Designing a minibinder against a Phascolarctobacterium DUF2520 protein

The target is a DUF2520 domain-containing protein from the bacterium Phascolarctobacterium. The site lies near its C-terminus, on neighbouring helices and the loops beside them. Nothing here has been assayed: the structures and all effects on binding are a model's predictions.

Target sequence: MKVGIIGGGRVGSRLAASLREAGVLAGITAASEQHSAQLAQQFGVSVTDNAKLWQAADVLLLTVPDRLIGTVAEELAQSVIPAAKVVLHVSGSVGLEPLAPLTQLGAHVGSLHPLQSFAGGNTQLAGVYMALDGDSEAQDAGKKLVELFGGKAFSVPAEERAAYHAAACICSNYAVAVEAMAVQLMARWTGSNEAAWEALLPLFKGTAANLQATQNPAAVLTGPIARGDVCTVAKHLAALPAAVIPAYCSLGLATTSLALANGTIDENAADELRNLLGGYYG

Starting binder: SADAEAFERLFRLRESVRRIRRRTGDREEVRIFYDVYKEMLRRRFRRFPRDNGLSPELRDLIDRLTRRLDNRDLFFSDEFEDAYERFLRLLSRR

Structure prediction before any mutation:
């Protein structure tokens, strides 16, 4: 199996490194000839254009930004001979429709989405769950790739992709937003956002470590909602800036449901908290 | 209706404030809870006429309840509770 990558960004480069180490990288291309040539030199490959990569590879990974997946598929379809190849994009949010031009050429299309944040060149792939979609040929190729990356495969059908991607966003993007909000409030006492984050970071790390150490994240929950302390929640509401109130109340309602499911508060305490948090925000 | 449900939730929340006050006394955190509750209810009364129009009876009840919000003895009185329950009954008929 020979694998080509179209897209020289952080995801494409990281995957290319693993594929080269496994001896299966056919080539990697980028949007410009200059960048493609740099990648070819970096990875020790001779293929630098998409049509030649199509010919040389059994599997193509499209690691371009989401908005470009359809454009790249259409351009390939205009410049290549029909063949039964596997083509996978790596988007968590985009379905398979943008790959339709390649399906019309006989390709088996799908997706392989690593459930991971690609922030740097040494991004960990071992143990990472990777969501697969596509026909049986695409999923079989995807499973082989996931094994090469040291990851764990699971299936996410196209019609469920929006919910899947929302879960990933809540886990990652919204966590960043919540921490930024805490920093903004704390900066009042520390003098700057940088000092506020420094002050909060041990608390965040401790919470993350507790979550990592358990099979039941809900059980890590502490604080006034977990103990039914409606008066402390009211004191928070009276003290918080108006801009924070919608997020605080929405998170508080979710936290109340979690505390109830944990059994640390009963239905009467949950109702009091919901009446306060839901009523204050609405 | 959505308005009726919201006012019913606030009626139940008033009972929570009463219960906590009886158990712990007039501590600062209980006073803050009262102040938060009063602002929630006052805000709902200000919005209600713009969205729903007012019968003379509803206007009278809103005025009576609003006047009592700033006095804790009147806020916890049976008269407040009776007026609030009558207000809820009028909302349920709309």
């Amino acid at each position: 199996m020979k694998v080509g990558i179209i897209g020289g960004g952080r995801v494409g480069s990281r995957l290319a490194a693993s594929l080269r180490e496994a001896g299966v990288l056919a080539g990697i291309t980028a949007a410009s000839e200059q960048h493609s040539a740099q990648l070819a030199q970096q990875f020790g490959v001779s293929v630098t254009d998409n049509a030649k990569l199509w010919q040389a590879a059994d599997v193509l990974l499209l690691t371009v930004p989401d908005r470009l997946i359809g454009t790249v598929a259409e351009e390939l379809a205009q410049s290549v001979i029909p063949a039964a190849k596997v083509v996978l994009h790596v988007s968590g949010s985009v379905g398979l429709e943008p790959l339709a031009p390649l399906t019309q050429l006989g390709a088996h299309v799908g997706s392989l989405h690593p459930l991971q944040s690609f922030a740097g060149g040494n991004t960990q792939l071992a143990g990472v769950y990777m969501a697969l979609d596509g026909d049986s040929e695409a999923q079989d190729a995807g499973k082989k790739l996931v094994e090469l990356f040291g990851g764990k495969a699971f299936s996410v059908p196209a019609e469920e992709r929006a919910a899947y991607h929302a879960a990933a966003c809540i886990c990652s993007n919204y966590a960043v937003a919540v921490e930024a909000m805490a920093v903004q409030l704390m900066a009042r006492w520390t003098g700057s956002n940088e000092a506020a984050w420094e002050a909060l970071l041990p608390l965040f790390k401790g919470t993350a470590a507790n979550l990592q150490a358990t099979q039941n994240p809900a059980a890590v929950l502490t604080g006034p909602i977990a103990r039914g302390d409606v008066c402390t929640v009211a004191k928070h509401l009276a003290a918080l800036p108006a801009a924070v109130i919608p997020a605080y109340c929405s998170l508080g309602l979710a936290t109340t449901s979690l505390a109830l499911a944990n059994g640390t508060i009963d239905e009467n305490a949950a109702d009091e908290l919901r009446n306060l948090l839901g009523g204050y925000y609405g | 209706s959505a308005d009726a449900e919201a006012f019913e939730r606030l009626f139940r929340l008033r009972e929570s404030v009463r219960r906590i006050r009886r158990r712990t006394g007039d501590r600062e955190e209980v006073r803050i809870f009262y102040d938060v509750y009063k602002e929630m209810l006052r805000r709902r009364f200000r919005r209600f006429p713009r969205d729903n129009g007012l019968s003379p009876e509803l206007r009278d009840l809103i005025d009576r309840l609003t006047r009592r919000l700033d006095n804790r003895d009147l806020f916890f009185s049976d008269e407040f509770e009776d007026a609030y329950e009558r207000f809820l009954r009028l909302l349920s008929r709309r």

The binder has 94 residues, so every residue numbered above that belongs to the target. On the binder's first helix, Leu13 lies against Asn275 and Leu276, Ser16 and Arg19 engage Glu272, and Ile20 touches Cys231. On its second helix, Glu29, Ile32, Phe33, Val36 and Met40 line the site, and Arg47 hydrogen-bonds to the backbone of Gly282. Each mutant is built from the current lead, initially this starting design, and compared with it.

Should R12K/E29V/I32M/F33M be made, recognition of the target is predicted to deteriorate sharply. Arg12 only grazes Asn275, but Glu29 meets Cys231, Ile32 meets Lys235, and Phe33 covers Val230, Ala234 and Leu276. The mutant has no reliable placement. Flexible methionines may fill this patch poorly, though no single swap can be blamed.

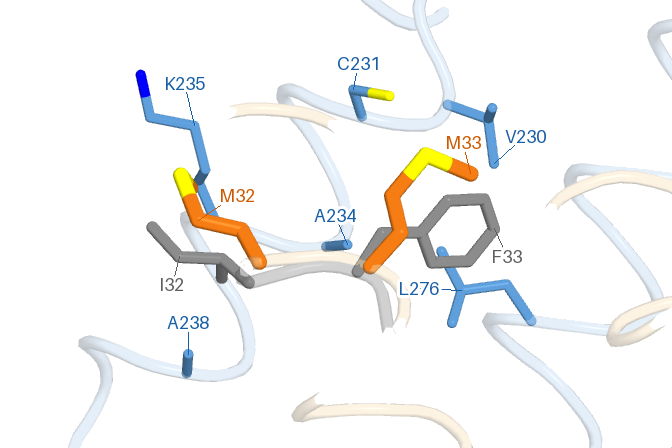
F33M and I32M overlaid on the earlier pose near Val230, Ala234, Lys235 and Leu276, with old side chains gray, new ones orange and target residues blue. The close-ups each come from a single predicted structure, whose polar contacts are dashed; the text counts only contacts that most of the models share.

After L13Q/E29L/I32V/M40D, the binder shows a large predicted loss in affinity, and its position becomes uncertain. Leu13 and Met40 both rest on Leu276 in the lead. An amide and a carboxylate would be costly to bury against that hydrocarbon, which may outweigh the changes beside Cys231 and Lys235.

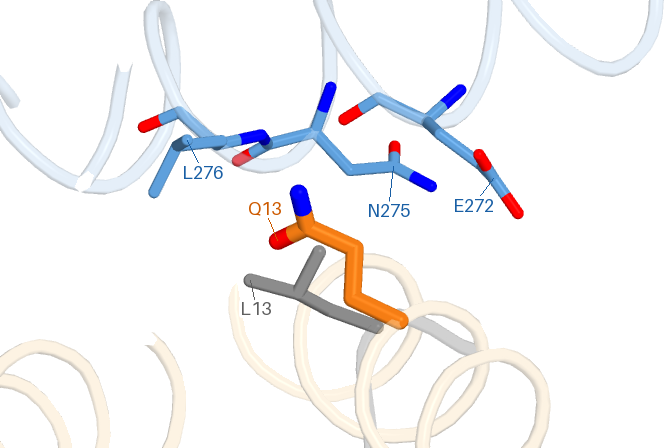
L13Q overlaid on the earlier pose, with Glu272, Asn275 and Leu276.

Against the current lead, R19M/E29D roughly ties on predicted affinity. Met19 gives up the salt bridge to Glu272. Asp29 keeps Cys231 and adds Lys235, a suitable neighbour for an acid, while Phe33 also reaches Cys231. Either the bridge matters little or the gains offset it. The lead stays unchanged.

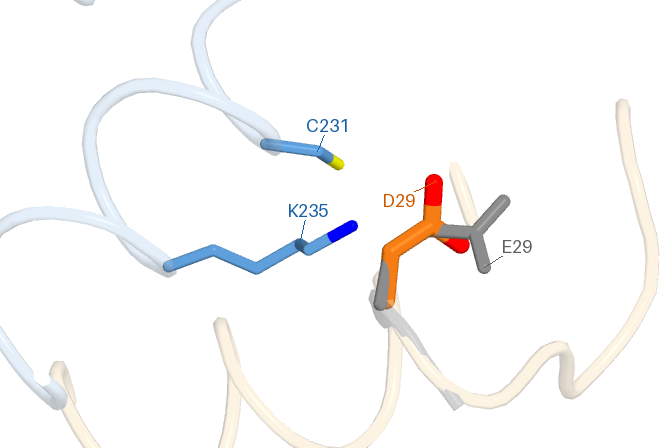
E29D beside Cys231 and Lys235.

With V36L/M40K/R43M/R47Y, modelled recognition deteriorates greatly and no clear pose emerges. In the lead, Val36 fits against Ala234, Ala238 and Tyr280, Met40 covers Leu276, Gly279 and Tyr280, and Arg43 brushes Tyr280. Leucine may crowd the alanines, lysine brings charge to a nonpolar patch, and Tyr47 may not reproduce arginine's bond to Gly282.

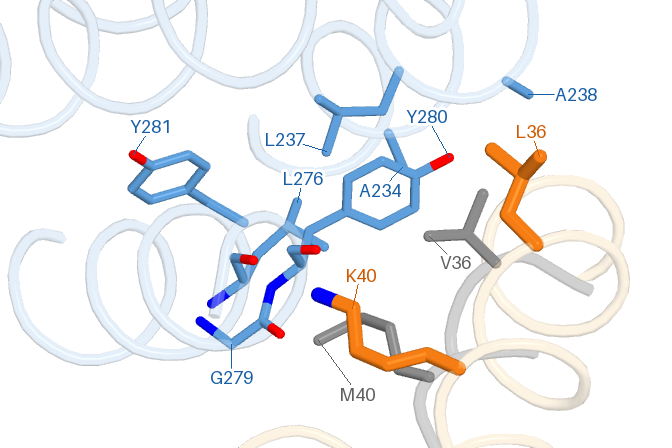
M40K and V36L overlaid on the earlier pose, with Ala234, Ala238, Leu276 and Tyr280.

After S16M/R43I, the binder is expected to lose much of its affinity. Methionine cannot supply Ser16's hydrogen bond to Glu272 and needs far more room, while isoleucine removes a charge near Tyr280. Without a dependable pose, crowding at position 16 is only a plausible cause.

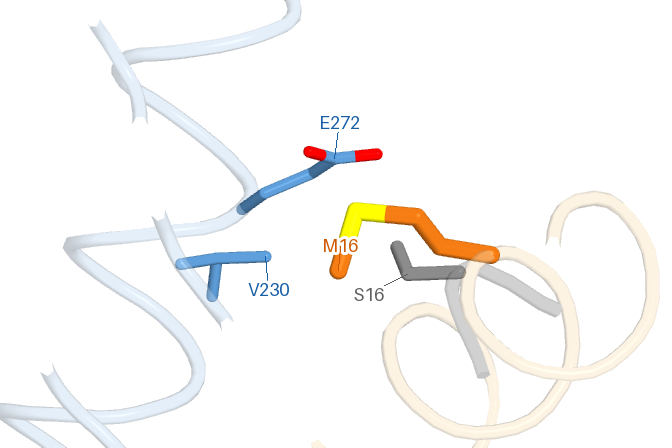
S16M overlaid on the earlier pose, with Val230 and Glu272.

Against the current lead, E29I/R43K loses heavily on computed affinity and cannot be placed with confidence. The old contacts, with Cys231 and faintly with Tyr280, seem too modest to explain this. Still, valine, leucine and isoleucine at position 29 all appear in losing mutants, whereas aspartate is tolerated, suggesting a preference for an acid near Lys235.

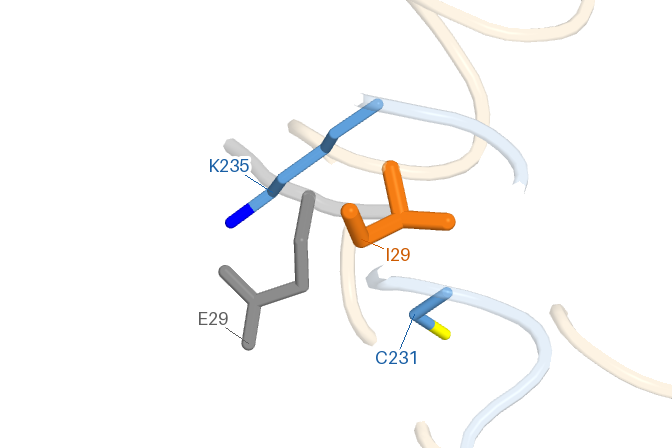
E29I beside Cys231 and Lys235.

Should A2R/F33L/R43H/F75G be made, predicted recognition deteriorates, though less steeply than in the earlier losses. The pose is again uncertain. Leu33 offers less surface than phenylalanine to Val230, Ala234 and Leu276, and His43 alters a marginal contact. Ala2 and Phe75 have no steady target partners, but glycine within the fourth helix could weaken the binder's fold.

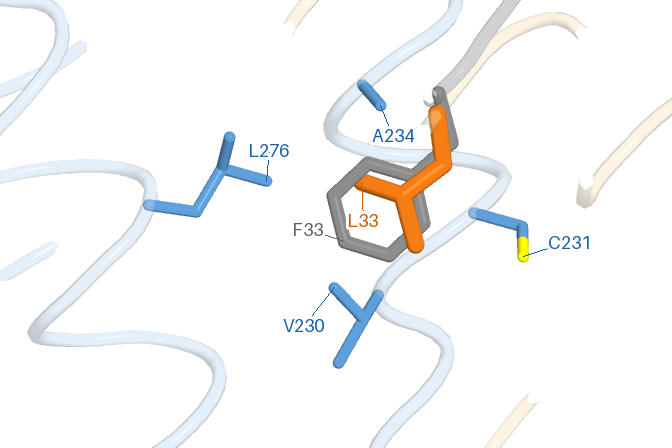
F33L with Val230, Cys231, Ala234 and Leu276.

After S16T/D70G, the binder shows a predicted gain in affinity and becomes the current lead. Thr16 still presses against Glu272 but lacks serine's hydrogen bond, so that bond appears dispensable. Position 70, in a loop, makes no steady target contact before or after. Threonine's extra methyl may improve the fit, or glycine may relax the loop; the contacts do not decide.

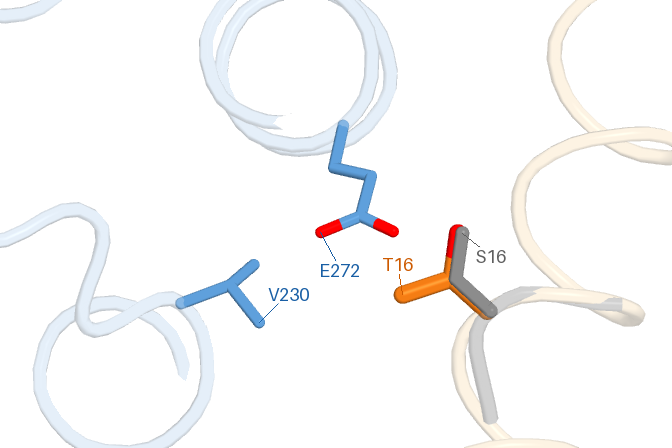
S16T with Val230 and Glu272.

Against the new lead, R9Q/L13T/R19N/V36S loses by a wide margin on predicted affinity, with no trustworthy pose. Arg9's contact with Asn275 and Arg19's bridge to Glu272 are both at stake. Probably more serious, small hydroxyl-bearing residues replace Leu13 and Val36, thinning the nonpolar cover over Leu276, Ala234 and Ala238.

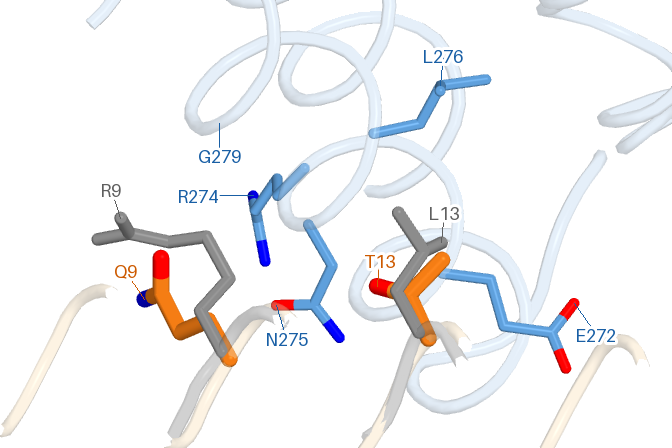
L13T and R9Q overlaid on the earlier pose, with Glu272, Asn275 and Leu276.

With R9H/I20V/F33L/V36L, recognition is expected to deteriorate severely. The swaps shorten the side chains facing Asn275, Cys231 and Leu276 while enlarging the one facing Ala234 and Ala238. No convincing complex results, perhaps because these conservative changes together spoil the match in shape.

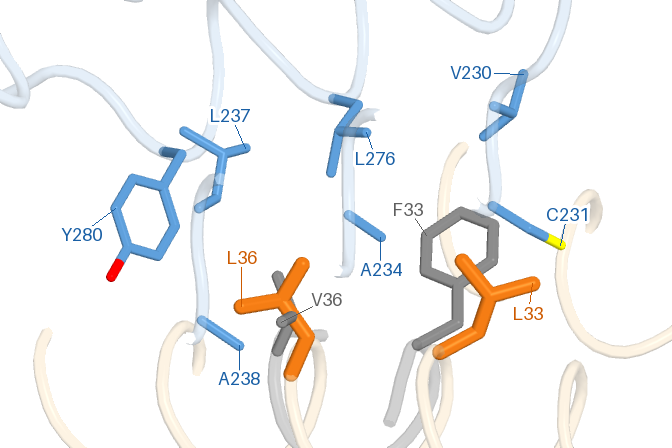
V36L and F33L with Val230, Ala234, Ala238, Leu276 and Tyr280.

After R9W/V36I, the binder suffers a large computed loss in affinity and has no settled pose. Tryptophan puts a bulky ring where Arg9 meets Asn275. Isoleucine adds just one carbon to Val36, but that could be too much if valine already fills the space over Ala234 and Ala238. Either swap could be responsible.

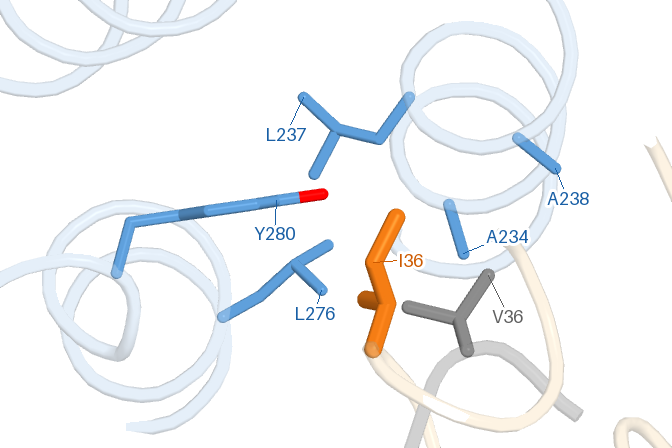
V36I with Ala234, Ala238 and Tyr280.

Against the current lead, R12F/I32V/V36H/R47L loses badly on modelled affinity, and its placement is unresolved. Phe12 changes a glancing contact with Asn275, Val32 offers less to Lys235, and Leu47 cannot make the side-chain bond to Gly282. Histidine's polar ring also seems ill suited to Val36's place against the alanines.

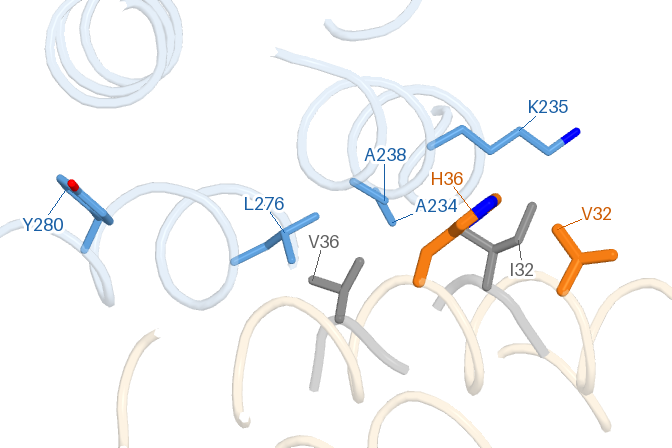
V36H and I32V with Ala234, Lys235, Ala238 and Tyr280.

Should F33L/E39R/M40F/R44A be made, recognition is predicted to improve, and this mutant becomes the current lead. Glu39 has no steady partner, whereas Arg39 hydrogen-bonds to the backbone of Leu237, near a helix end where carbonyls welcome a positive donor. Phe40 trades Leu276 for Leu237 and keeps Gly279 and Tyr280. Leu33 retains Ala234 and Leu276 but leaves Val230, and Ala44, like the arginine before it, only skims Gly282.

The binder also shifts. Leu10 reaches Gly279, Thr16 bonds to Asn275, Ile20 moves from Cys231 to Val230, and Val36 leaves Tyr280. Since F33L also appears in losing mutants, its value probably depends on its neighbours, and the credit belongs to the whole set.

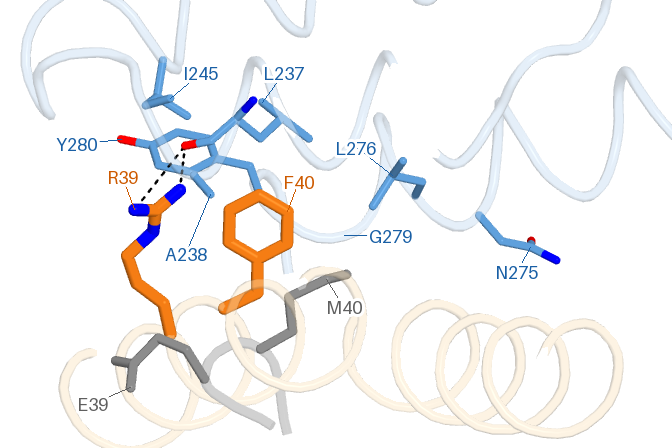
M40F and E39R with Leu237, Ala238, Ile245, Gly279 and Tyr280.

After L33E/R43Q, predicted affinity falls far below the lead's, and the pose is no longer credible. Glutamate puts a charge where Leu33 meets Ala234 and Leu276. In the shifted lead, Arg43 lies along Tyr280 and hydrogen-bonds to its side chain and backbone, which the shorter glutamine may fail to do.

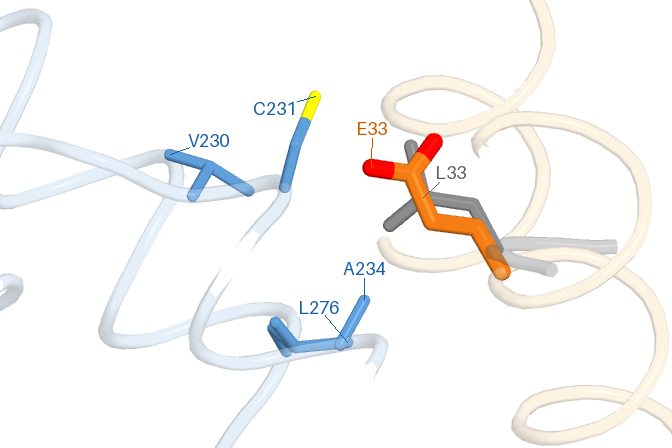
L33E with Val230, Cys231, Ala234 and Leu276.

Against the current lead, F11D/R43H/R47K/A83T wins on predicted affinity and takes its place. His43 keeps packing and hydrogen bonding with Tyr280, loses the bond to its backbone, and engages both Tyr281 and that residue's backbone. Lys47 rests on Tyr281 and Gly282, where arginine has been making only faint contact with Gly282. Phe7 gains Tyr281, Arg9 gains Gly278 and Val36 gains Leu276, while Ile20 leaves Val230.

Positions 11 and 83 have no steady target contact in either form. Enclosing Tyr281 plausibly explains the gain, but R43H also occurs in an earlier loss, so histidine alone is no guarantee.

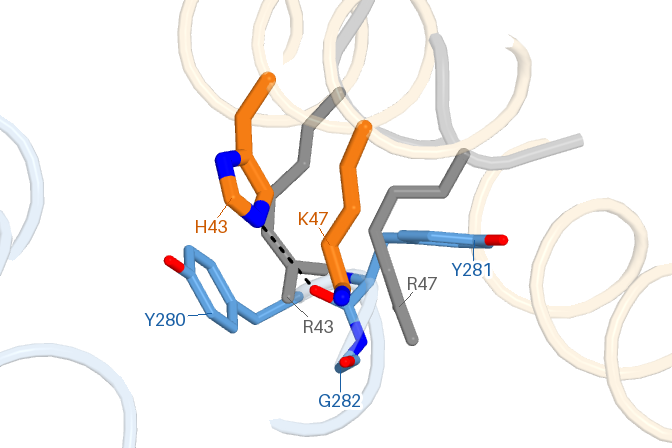
R43H and R47K with Tyr280, Tyr281 and Gly282.

With D3E/V36A/A44H/F48Y, modelled recognition deteriorates sharply, leaving no reliable pose. Asp3 hydrogen-bonds to Tyr281 in the lead, and Ala44 and Phe48 lie against it, so larger replacements may crowd the ring. Ala36 would probably leave a gap over Ala234, Leu237, Ala238 and Leu276.

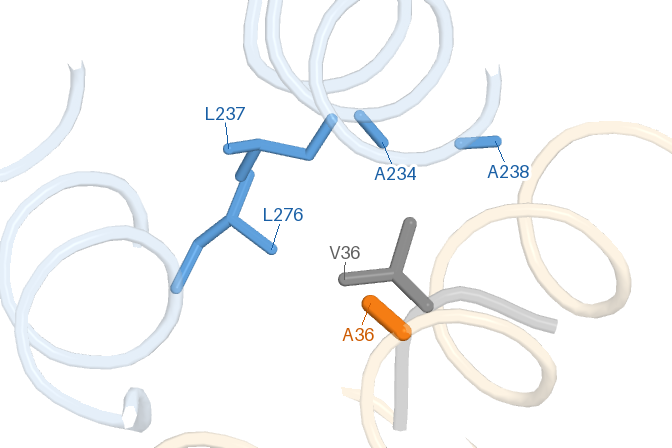
V36A overlaid on the earlier pose, with Ala234, Leu237, Ala238 and Leu276.

After R23F/A44V, the binder shows a large expected loss in affinity and cannot be firmly positioned. Phenylalanine removes the salt bridge that Arg23 makes to Glu272 in the lead, and valine adds branching against Tyr281. Either change could account for the loss.

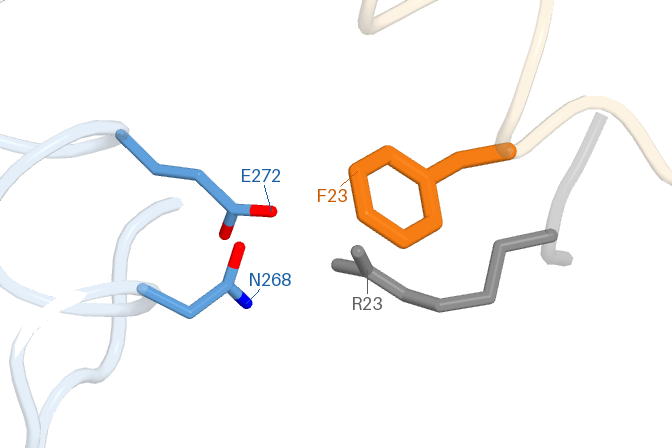
R23F overlaid on the earlier pose, with Asn268 and Glu272.

The best design overall therefore carries S16T/D70G, F33L/E39R/M40F/R44A and F11D/R43H/R47K/A83T. It is predicted to bind far better than the starting design, with a confidently modelled interface.

Final binder: SADAEAFERLDRLRETVRRIRRRTGDREEVRILYDVYKRFLRHAFRKFPRDNGLSPELRDLIDRLTRRLGNRDLFFSDEFEDTYERFLRLLSRR

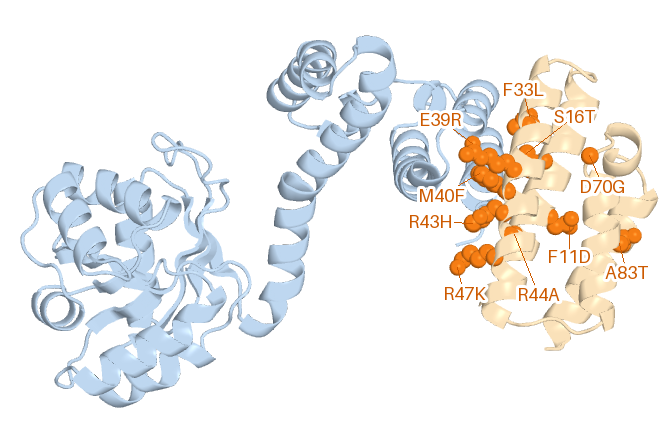
The whole final complex, with the target pale blue, the binder pale orange and side chains that differ from the start as orange spheres.

For this target, the predictions favor a closely fitted nonpolar core, with the binder's Leu13, Ile32, Leu33, Val36 and Phe40 covering the surface around Ala234, Leu237, Leu276 and Tyr280. Valine is the safest choice at position 36, since every replacement, larger or smaller, accompanies a large predicted loss, although none is tested alone.

Around that core, they favor threonine at 16 beside Glu272 and Asn275, arginine at 23 opposite Glu272, an acid at 29, and arginine at 39 to reach the backbone of Leu237, Ala238 and Leu240. At the target's tail, they favor surrounding Tyr281 with Asp3, Phe7, His43, a small Ala44, Lys47 and Phe48.

They disfavor polar or charged side chains at 13, 33, 36 and 40, aliphatic ones at 29, and a long one at 16. In the final pose, added bulk beside Tyr281 also looks risky. Because every swap arrives with others, these preferences are best supported in the combinations described.